# Mutating a nanobody against a DOMON-like domain-containing protein

The target was a DOMON-like domain-containing protein from Alphaproteobacteria.

Target sequence: MHELVLHPDCVAGPIKRVSAAIQPTPDGCRAKFRLDGDIGQIKVPVHAASERMDNLWKTTCFEIFWQPHGGSSYREFNLSPSSRWAAYDFDGFRENSRDAPVPAIAIACAAHDAKLELEAGIASALPLPADVALNAIVEDVDGNIEFWALAFADGKPEFHSDICRALTLEPL

Starting nanobody, numbered sequentially along the chain: QVQLQESGGGLVQAGGSLRLSCAASGNIFLGESMGWYRQAPGKEREFVAAIFGVDLTVYADSVKGRFTISRDNAKNTVYLQMNSLKPEDTAVYYCASFVEPYWGQGTQVTVSS

Predicted complex (target, then binder):
């Protein structure tokens, strides 16, 4: 598990620690995210159908950015506690955004008083080696937003920055 | 190459049960994510269920609570247990792998009222 850092512009809120892990598989990857803190003070999207949906990042949501070595293209995954998900391809920094051809993502989420755990299985073409970002967006009950990542570039939170892709995955 | 063969379809009365099997052969099956899709006459193929690795499953809302996907890695087989069947479940059921998508030939399930 990697510990994520809160963006310096964020006010400390109900979540004290965020951690994440990712493991490549022959057909995609498996990821885990954990929030430690007062889960009753954050918005946790209610369970819904496992379907692709846009704009999941506007509330509590987890993200993976996957950039294979050798180019500027990357794939963004948005993973909701509701079981909804999204996947997008980019040719470079926010360039030519389009839906990625991902057939399915499975999400299991368990929320308790002091922790939330999310596990995802992703069936996706994810070339290796790659640089990867692991992010969390946490919305509290008052509408304040926390941004968590492996690393942040200077300035405003920008999850598309290659600085955030601080984890290198080697070939299997 | 992966080859997928579905079996276990047939005619069943509403409220009944069937178990579909998807036998995988070829180069690799262990750890590969597998799914079931179905296609009713005149409709697009729709997602039914998937299993990721050994323990992570997802279901379409229309089958949740009634269908269970599972796998037996020793037999290279994925199963779909279908309980409380409804006429709306009538379709050809397809097994699929996701990454290099291989599809089986399909097995017909017909649920009579």
């Amino acid at each position: 598990m990697h510990e994520l850092v809160l963006h310096p512009d964020c006010v400390a809120g109900p979540i004290k620690r965020v951690s994440a892990a990712i493991q490549p598989t022959p057909d995609g990857c498996r990821a885990k995210f954990r929030l430690d803190g007062d889960i009753g003070q954050i918005k946790v999207p209610v369970h819904a159908a496992s379907e692709r949906m846009d704009n999941l990042w506007k509330t509590t949501c987890f993200e993976i950015f996957w950039q294979p070595h050798g180019g500027s293209s990357y794939r963004e995954f948005n993973l909701s506690p509701s079981s909804r998900w999204a996947a997008y391809d980019f040719d470079g920094f926010r360039e030519n955004s389009r839906d990625a051809p991902v057939p399915a993502i499975a999400i299991a989420c368990a929320a308790h008083d002091a922790k939330l755990e999310l596990e995802a299985g992703i069936a996706s073409a994810l070339p290796l080696p790659a640089d990867v970002a692991l992010n969390a967006i946490v919305e509290d009950v008052d509408g304040n937003i926390e941004f968590w990542a492996l690393a942040f570039a200077d300035g405003k939170p920008e999850f598309h920055s290659d600085i955030c892709r601080a984890l290198t995955l080697e070939p299997l | 190459q992966v080859q997928l063969q579905e079996s276990g379809g047939g005619l069943v009365q509403a409220g009944g049960s069937l178990r579909l099997s998807c036998a995988a052969s070829g180069n690799i099956f262990l750890g590969e994510s597998m799914g079931w899709y179905r296609q009713a006459p005149g409709k697009e193929r729709e997602f039914v269920a998937a299993i990721f690795g050994v323990d992570l499953t997802v279901y379409a809302d229309s089958v949740k609570g009634r269908f269970t996907i599972s796998r037996d890695n020793a037999k290279n087989t994925v199963y779909l247990q279908m309980n409380s069947l409804k006429p709306e479940d009538t379709a050809v059921y397809y097994c699929a792998s996701f990454v290099e998508p291989y599809w089986g030939q399909g097995t017909q399930v017909t649920v009579s009222s």

All structures and binding changes described here were predicted by computation, and none was measured.

1. The first variant put asparagine in place of Val58 in the binder's CDR2, and it was predicted to bind more weakly than the parent sequence, here the starting nanobody. The mutation exchanged a small, branched hydrophobic side chain for a polar amide. Neither molecule could be placed reliably on the target, so there were no contacts to explain the loss.

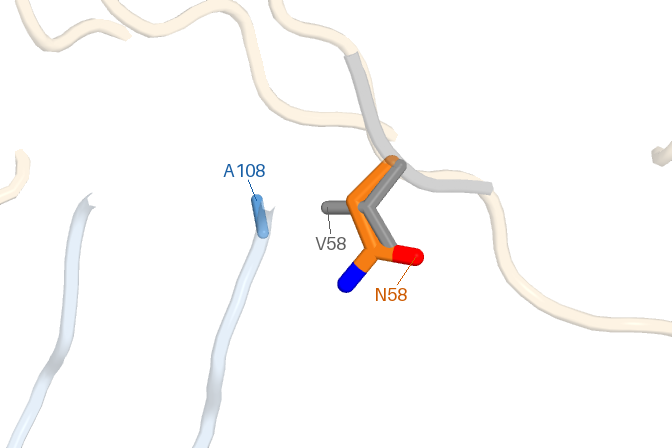
Asparagine in place of Val58 with target Ala108, showing the old side chain in gray, the new one in orange and the target in blue. Only one of the repeated predictions is pictured each time, with dashes for its possible hydrogen bonds; the text follows the consensus of the predictions, so the two can differ.

2. With leucine in place of Phe52 in the binder's CDR2, predicted binding went down relative to the parent sequence. Leucine preserved the hydrophobic character but gave up the broad, flat ring. The binding geometry was uncertain both before and after, so I could not tie the result to any lost packing.

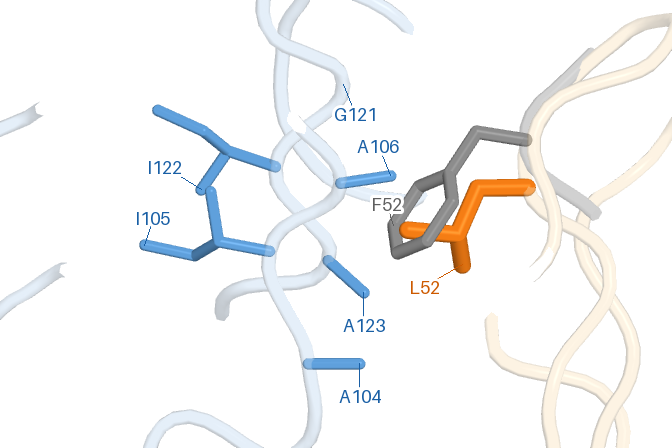
Leucine in place of Phe52, with target residues Ala104 to Ala106 and Gly121 to Ala123.

3. The next variant had tyrosine in place of Leu56 in CDR2 and arginine in place of Val99 in CDR3, and its expected affinity sank below that of the parent sequence. Both mutations added bulk, and one added a positive charge. With no trustworthy complex and two changes at once, neither could be singled out.

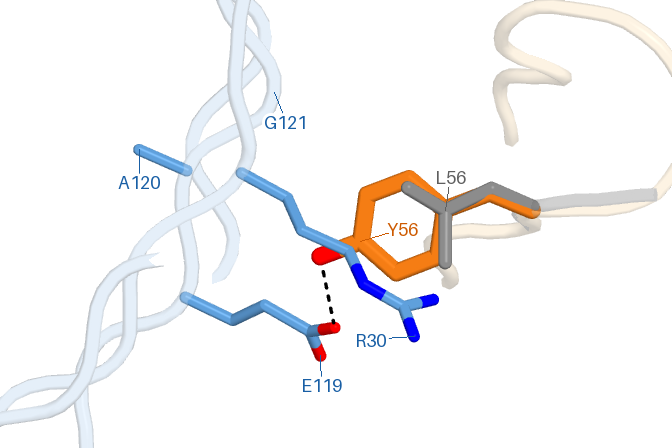
Tyrosine in place of Leu56, with target Arg30, Glu119, Ala120 and Gly121.

4. For lysine in place of Ser33 in CDR1 together with glutamate in place of Asp55 in CDR2, the direction of predicted binding was downward. A small hydroxyl side chain became long and cationic, while an acid grew by one methylene. The nanobody still had no well-defined position on the target, and both mutations were dropped.

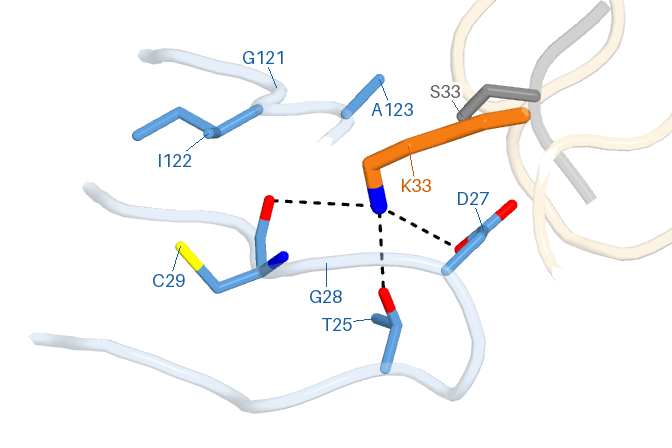
Lysine in place of Ser33, with target residues including Thr25, Asp27 and Ile122.

5. Set against the parent sequence, the variant with tyrosine in place of Val58 was modelled as a weaker binder. A large aromatic residue had now failed to improve on valine at this CDR2 position, as had a small amide. The orientation remained too uncertain to say what surrounded either one.

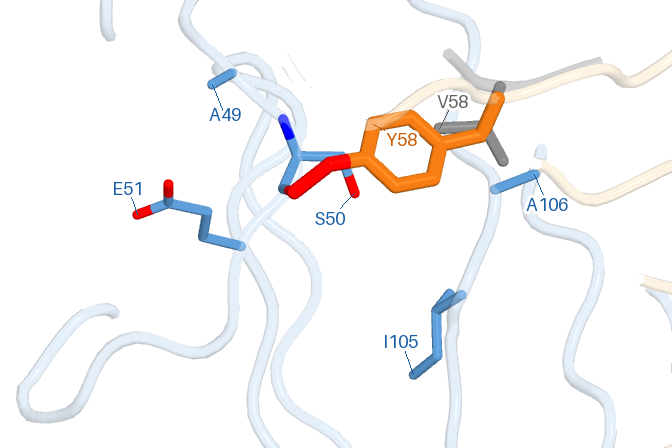
Tyrosine in place of Val58, with target Ala49, Ser50, Glu51, Ile105 and Ala106.

6. Proline in place of Ser33 and tyrosine in place of Phe52 on the binder brought predicted binding down from the parent sequence. Proline restricted the CDR1 backbone and removed an amide hydrogen, while tyrosine added a hydroxyl to the CDR2 ring. Either could have mattered, but there was no dependable interface in which to judge them.

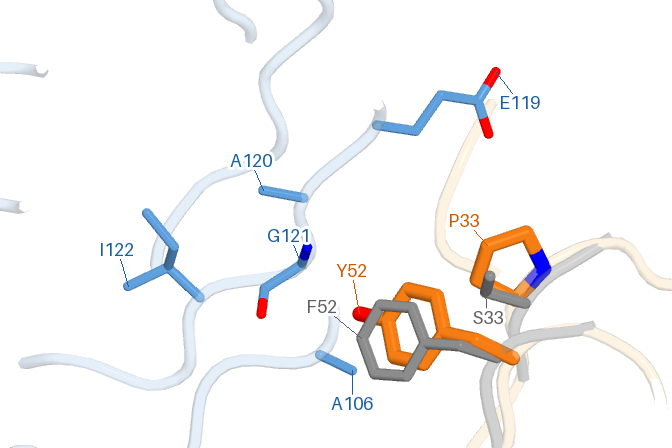
Tyrosine in place of Phe52 and proline in place of Ser33, with target Ala106 and Glu119 to Ile122.

7. With asparagine in place of Leu56, the variant's computed affinity fell below that of the parent sequence. This made a CDR2 side chain polar with a modest reduction in size. A preference for hydrophobic character was one possible reading, although neither model was certain enough to support it with contacts. The starting nanobody remained the parent sequence.

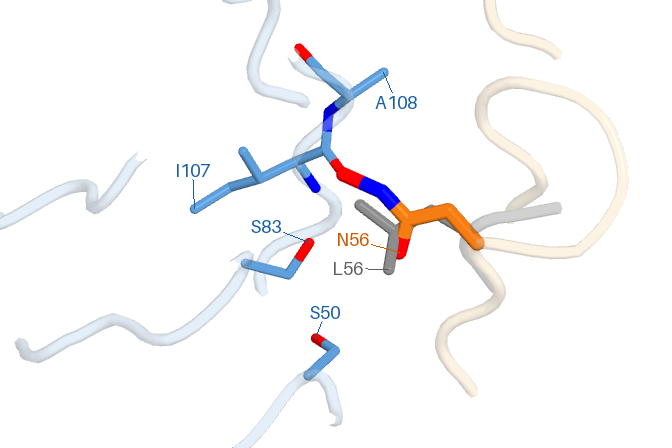
Asparagine in place of Leu56, with target Ser50, Ser83, Ile107 and Ala108.

8. Arginine in place of Glu32 in CDR1, combined with glycine in place of Val54 in CDR2, moved predicted binding upward. For the first time the nanobody took up a well-defined position, with its Arg32 resting against target Asp27 and its Gly54 making no consistent contact. Replacing a negative charge with a positive one beside an aspartate plausibly turned repulsion into attraction. Glycine may also have relaxed CDR2, however, and the two effects were not separated. Both mutations entered the parent sequence.

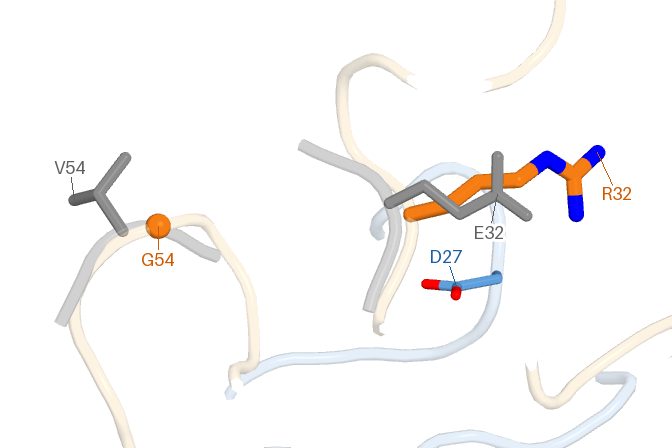
Arginine in place of Glu32 and glycine in place of Val54, with target Asp27.

9. This variant carried proline in place of Gly31, methionine in place of Phe52, serine in place of Leu56 and phenylalanine in place of Val99, and it was predicted to bind far more weakly than the parent sequence. Beforehand, binder Gly31 had grazed target Pro26 and Asp27, and binder Phe52 had lain across two target strands, Ala104 to Ala106 and Gly121 to Ala123. Binder Leu56 had covered target Ala106 and Ala120, while binder Val99 had met target Asp27 and Ala123 to Ala125. Afterwards no reliable arrangement remained. Disrupted hydrophobic packing was a likely cause, though the loss could not be divided among mutations in all three loops.

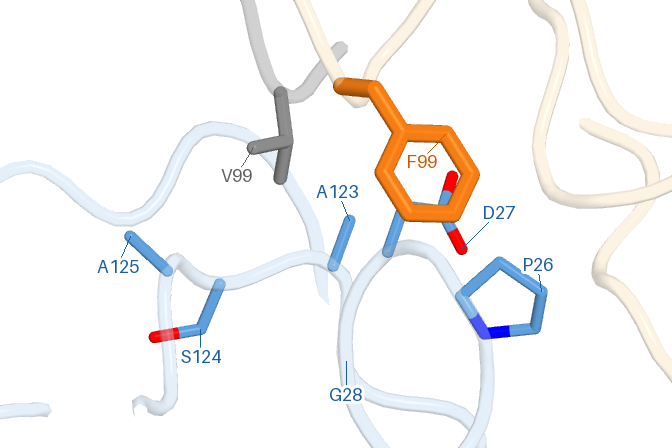
Phenylalanine in place of Val99, with target Pro26 to Gly28 and Ala123 to Ala125.

10. Tyrosine in place of Val99 on the binder lowered predicted binding relative to the parent sequence. The CDR3 valine had nestled against target Asp27, Ala123, Ser124 and Ala125, where a strand runs into a loop. With tyrosine the complex became uncertain. I inferred that this spot suited a compact side chain better than a long aromatic one.

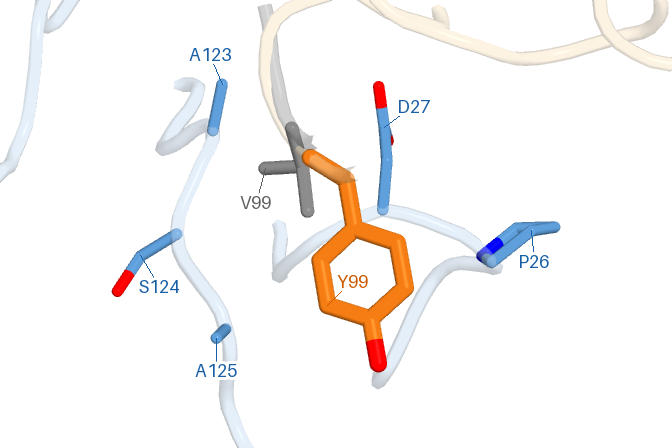
Tyrosine in place of Val99, with target Pro26, Asp27 and Ala123 to Ala125.

11. The expected affinity of the variant with glycine in place of Phe98 rose above that of the parent sequence. The CDR3 ring had leaned on target Pro103, Ala104 and Ala123, whereas glycine only brushed target Asp27. Binder Phe52 also lost its contact with target Ile105. The contacts therefore did not explain the gain, though perhaps the ring had been awkward to accommodate. Gly98 was carried forward.

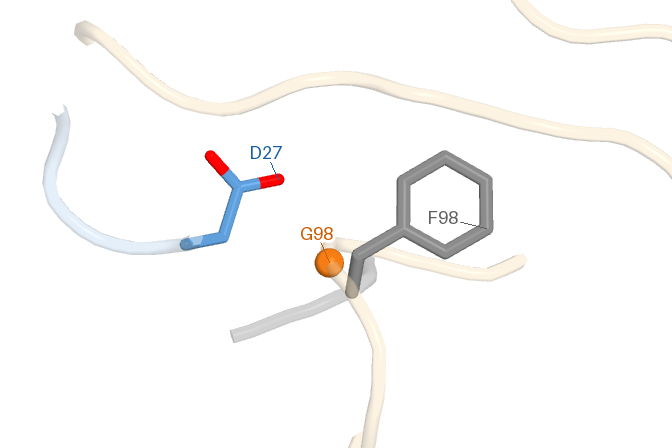
Glycine in place of Phe98, with target Asp27.

12. When asparagine in place of Val58 was tried in this newer background, predicted binding turned steeply downward. The binder's valine had made a nonpolar contact with target Ala106, and the variant could no longer be positioned with confidence. An amide is costly to strip of water unless it finds hydrogen-bond partners, and in this sequence it may have found none. The parent sequence was unchanged.

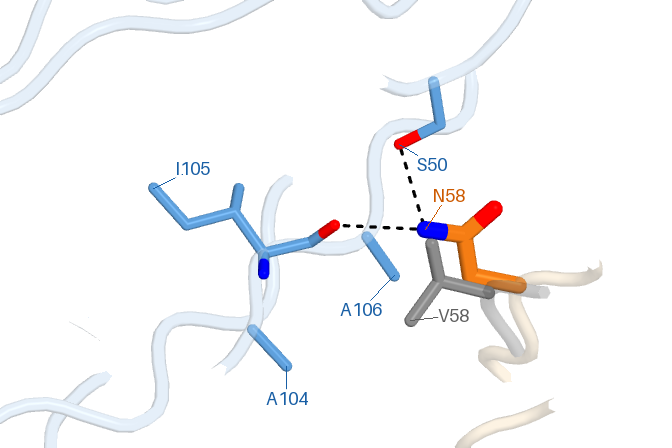
Asparagine in place of Val58, with target Ser50, Ala104, Ile105 and Ala106.

13. The next variant combined alanine in place of Ser33, glycine in place of Asp55, asparagine in place of Val58 and leucine in place of Gly98, and it was predicted to bind more tightly than the parent sequence. Binder Ala33 kept a backbone hydrogen bond to target Asp27 but lost serine's additional bond to it. Position 55 had no persistent contact before or after. Binder Asn58 traded valine's packing against target Ala106 for a hydrogen bond to the backbone of target Ile105. In CDR3, Leu98 reached target Ala123 and Val99 picked up target Ala125, while in CDR2 Phe52 regained target Ile105. Since asparagine alone had twice been unfavorable, its companions may have helped it find a partner, or simply outweighed its cost. All four mutations were kept, with none individually credited.

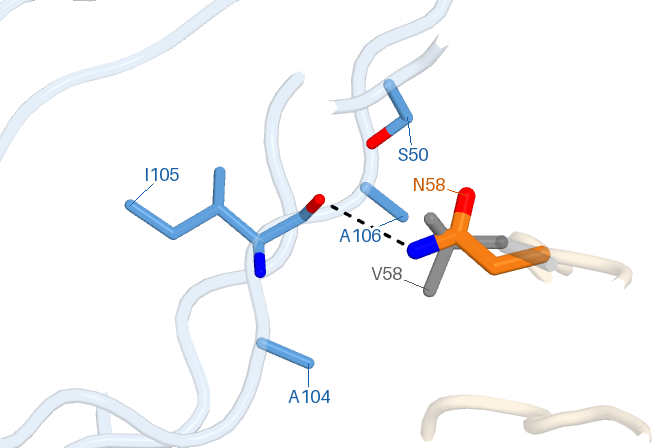
Asparagine in place of Val58, with target Ser50 and Ala104 to Ala106.

14. With serine in place of Leu30 and proline in place of Phe52 on the binder, predicted binding dropped far below that of the parent sequence. Leu30, in CDR1, had made only glancing contact with target Pro26, whereas the binder's Phe52 had spanned both target strands. The variant had no dependable binding geometry. Losing the ring and constraining the CDR2 backbone seemed the likelier cause, but the mutations were not tested separately.

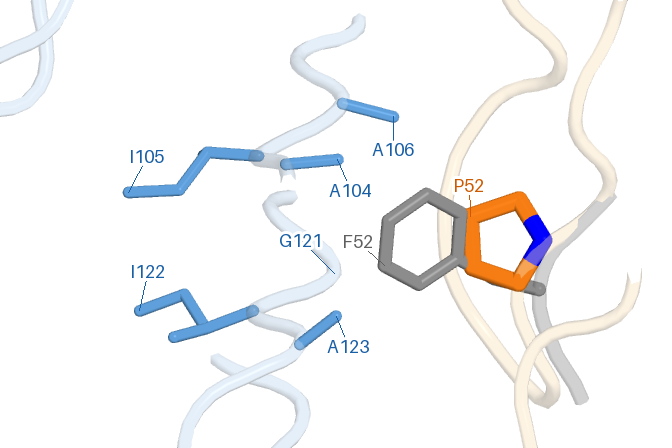
Proline in place of Phe52, with target Ala104 to Ala106 and Gly121 to Ala123.

15. With phenylalanine in place of Val99 as its only mutation, the variant's modelled affinity sank far below that of the parent sequence. Valine's contacts with target Asp27 and Ala123 to Ala125 gave way to an ill-defined complex. Taken with the earlier tyrosine result, this suggested that the trouble lay in the bulk of the ring, with or without a hydroxyl. Valine stayed.

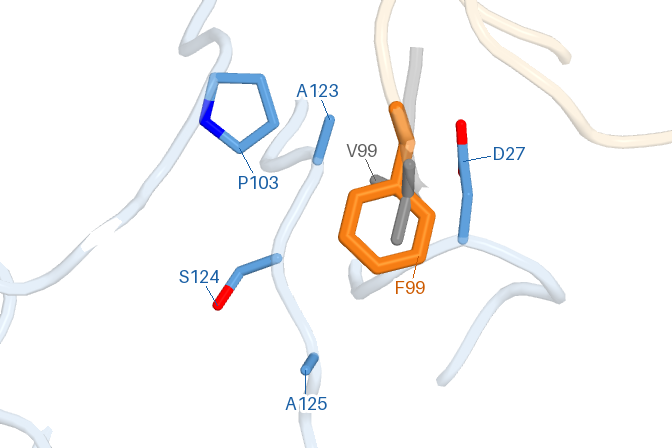
Phenylalanine in place of Val99, with target Asp27, Pro103 and Ala123 to Ala125.

16. For serine in place of Gly53 in CDR2, the predicted shift in binding was upward. Both residues only skimmed target Arg30, so the contacts at this position offered no clear explanation. Serine allows fewer backbone conformations than glycine and may have steadied the loop next to the binder's Phe52. Ser53 became part of the parent sequence.

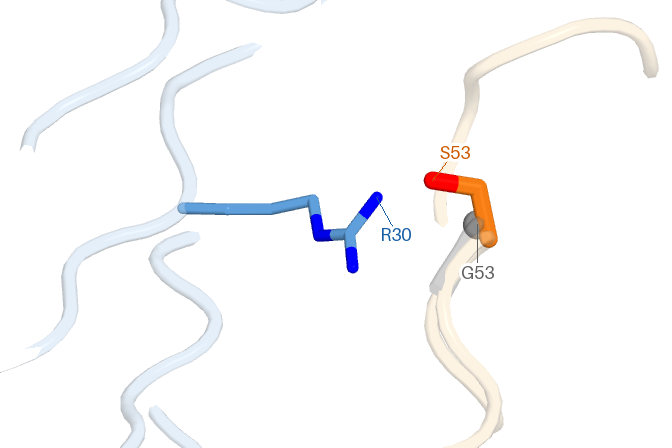
Serine in place of Gly53, with target Arg30.

17. Compared with the parent sequence, the variant with glycine in place of Ala33 and tryptophan in place of Phe52 was expected to bind much more weakly. Binder Gly33 retained the backbone hydrogen bond to target Asp27. Binder Trp52 still covered most of the two-strand patch and added a hydrogen bond to the backbone of target Gly121, but it no longer met target Ile122. Binder Val99 also lost target Ala125. The larger ring may have shifted the fit, or glycine may have loosened CDR1. Neither mutation was kept.

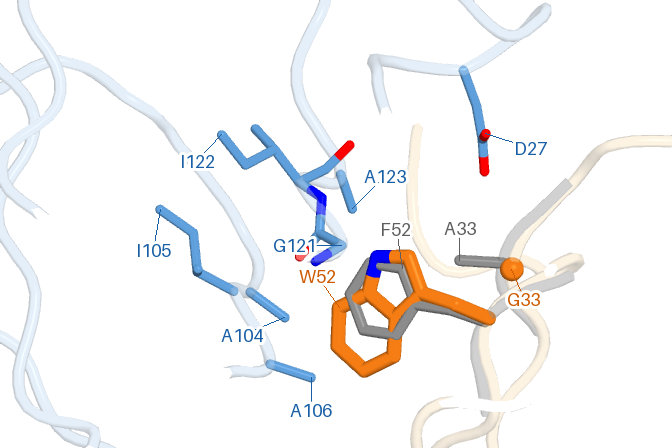
Tryptophan in place of Phe52 and glycine in place of Ala33, with target Asp27, Ala104 to Ala106 and Gly121 to Ala123.

18. Methionine in place of Gly31 on the binder sent predicted binding sharply down from the parent sequence. Glycine had lightly touched target Thr25, Pro26 and Asp27, while methionine pressed against Pro26 alone. CDR1 may have needed glycine's small size or backbone freedom to lie close to this target loop. The mutation was discarded.

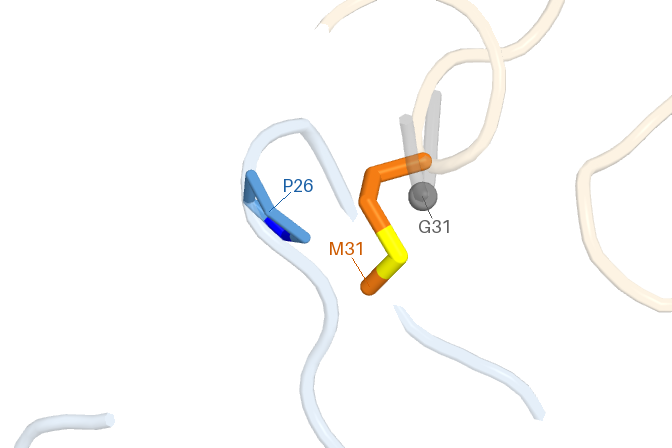
Methionine in place of Gly31, with target Pro26.

The best design overall was variant 16, which was predicted to bind far better than the starting nanobody and had a confidently modelled interface. It differed from the start by carrying Arg32, Ala33, Ser53, Gly54, Gly55, Asn58 and Leu98.

Final sequence: QVQLQESGGGLVQAGGSLRLSCAASGNIFLGRAMGWYRQAPGKEREFVAAIFSGGLTNYADSVKGRFTISRDNAKNTVYLQMNSLKPEDTAVYYCASLVEPYWGQGTQVTVSS

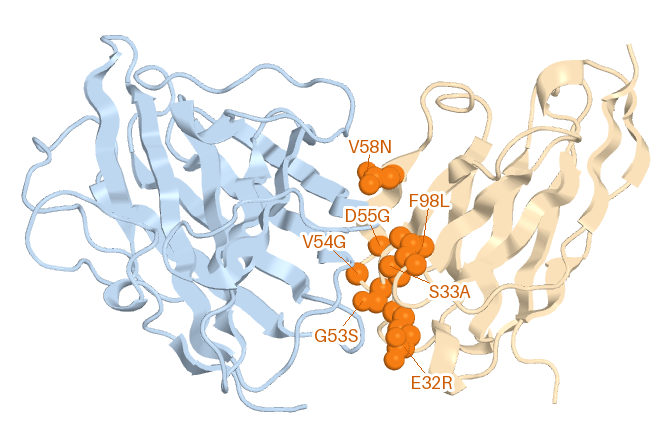
The whole final complex, with the target in pale blue, the binder in pale orange and the side chains that differ from the start as orange spheres.

The predictions favored a binder that covered the target's two largely nonpolar strand segments with closely fitting hydrophobic side chains. At the center, binder Phe52 bridged target Ala104 to Ala106 and Gly121 to Ala123. Every variant that replaced it fared worse, although only leucine was tested alone. Aliphatic residues completed the patch: binder Leu56 lay on target Ala106, Glu119 and Ala120, binder Leu98 on target Ala123, and binder Val99 on target Asp27 and Ala123 to Ala125.

Around that patch, the favored design offered polar partners. Its Arg32 sat against target Pro26 and the acidic Asp27, and its Ala33 made a backbone hydrogen bond to that same aspartate. Its Asn58 hydrogen-bonded to target Ser50 and the Ile105 backbone while also touching Ala106, but this residue was accepted only alongside other mutations. Serine was preferred to glycine at binder position 53, despite making little contact.

The predictions argued against aromatic rings at binder position 99, phenylalanine at 98 and a long side chain such as methionine at 31. More tentatively, because the evidence came from a paired mutation, they also argued against an acidic residue at 32, next to the target's Asp27.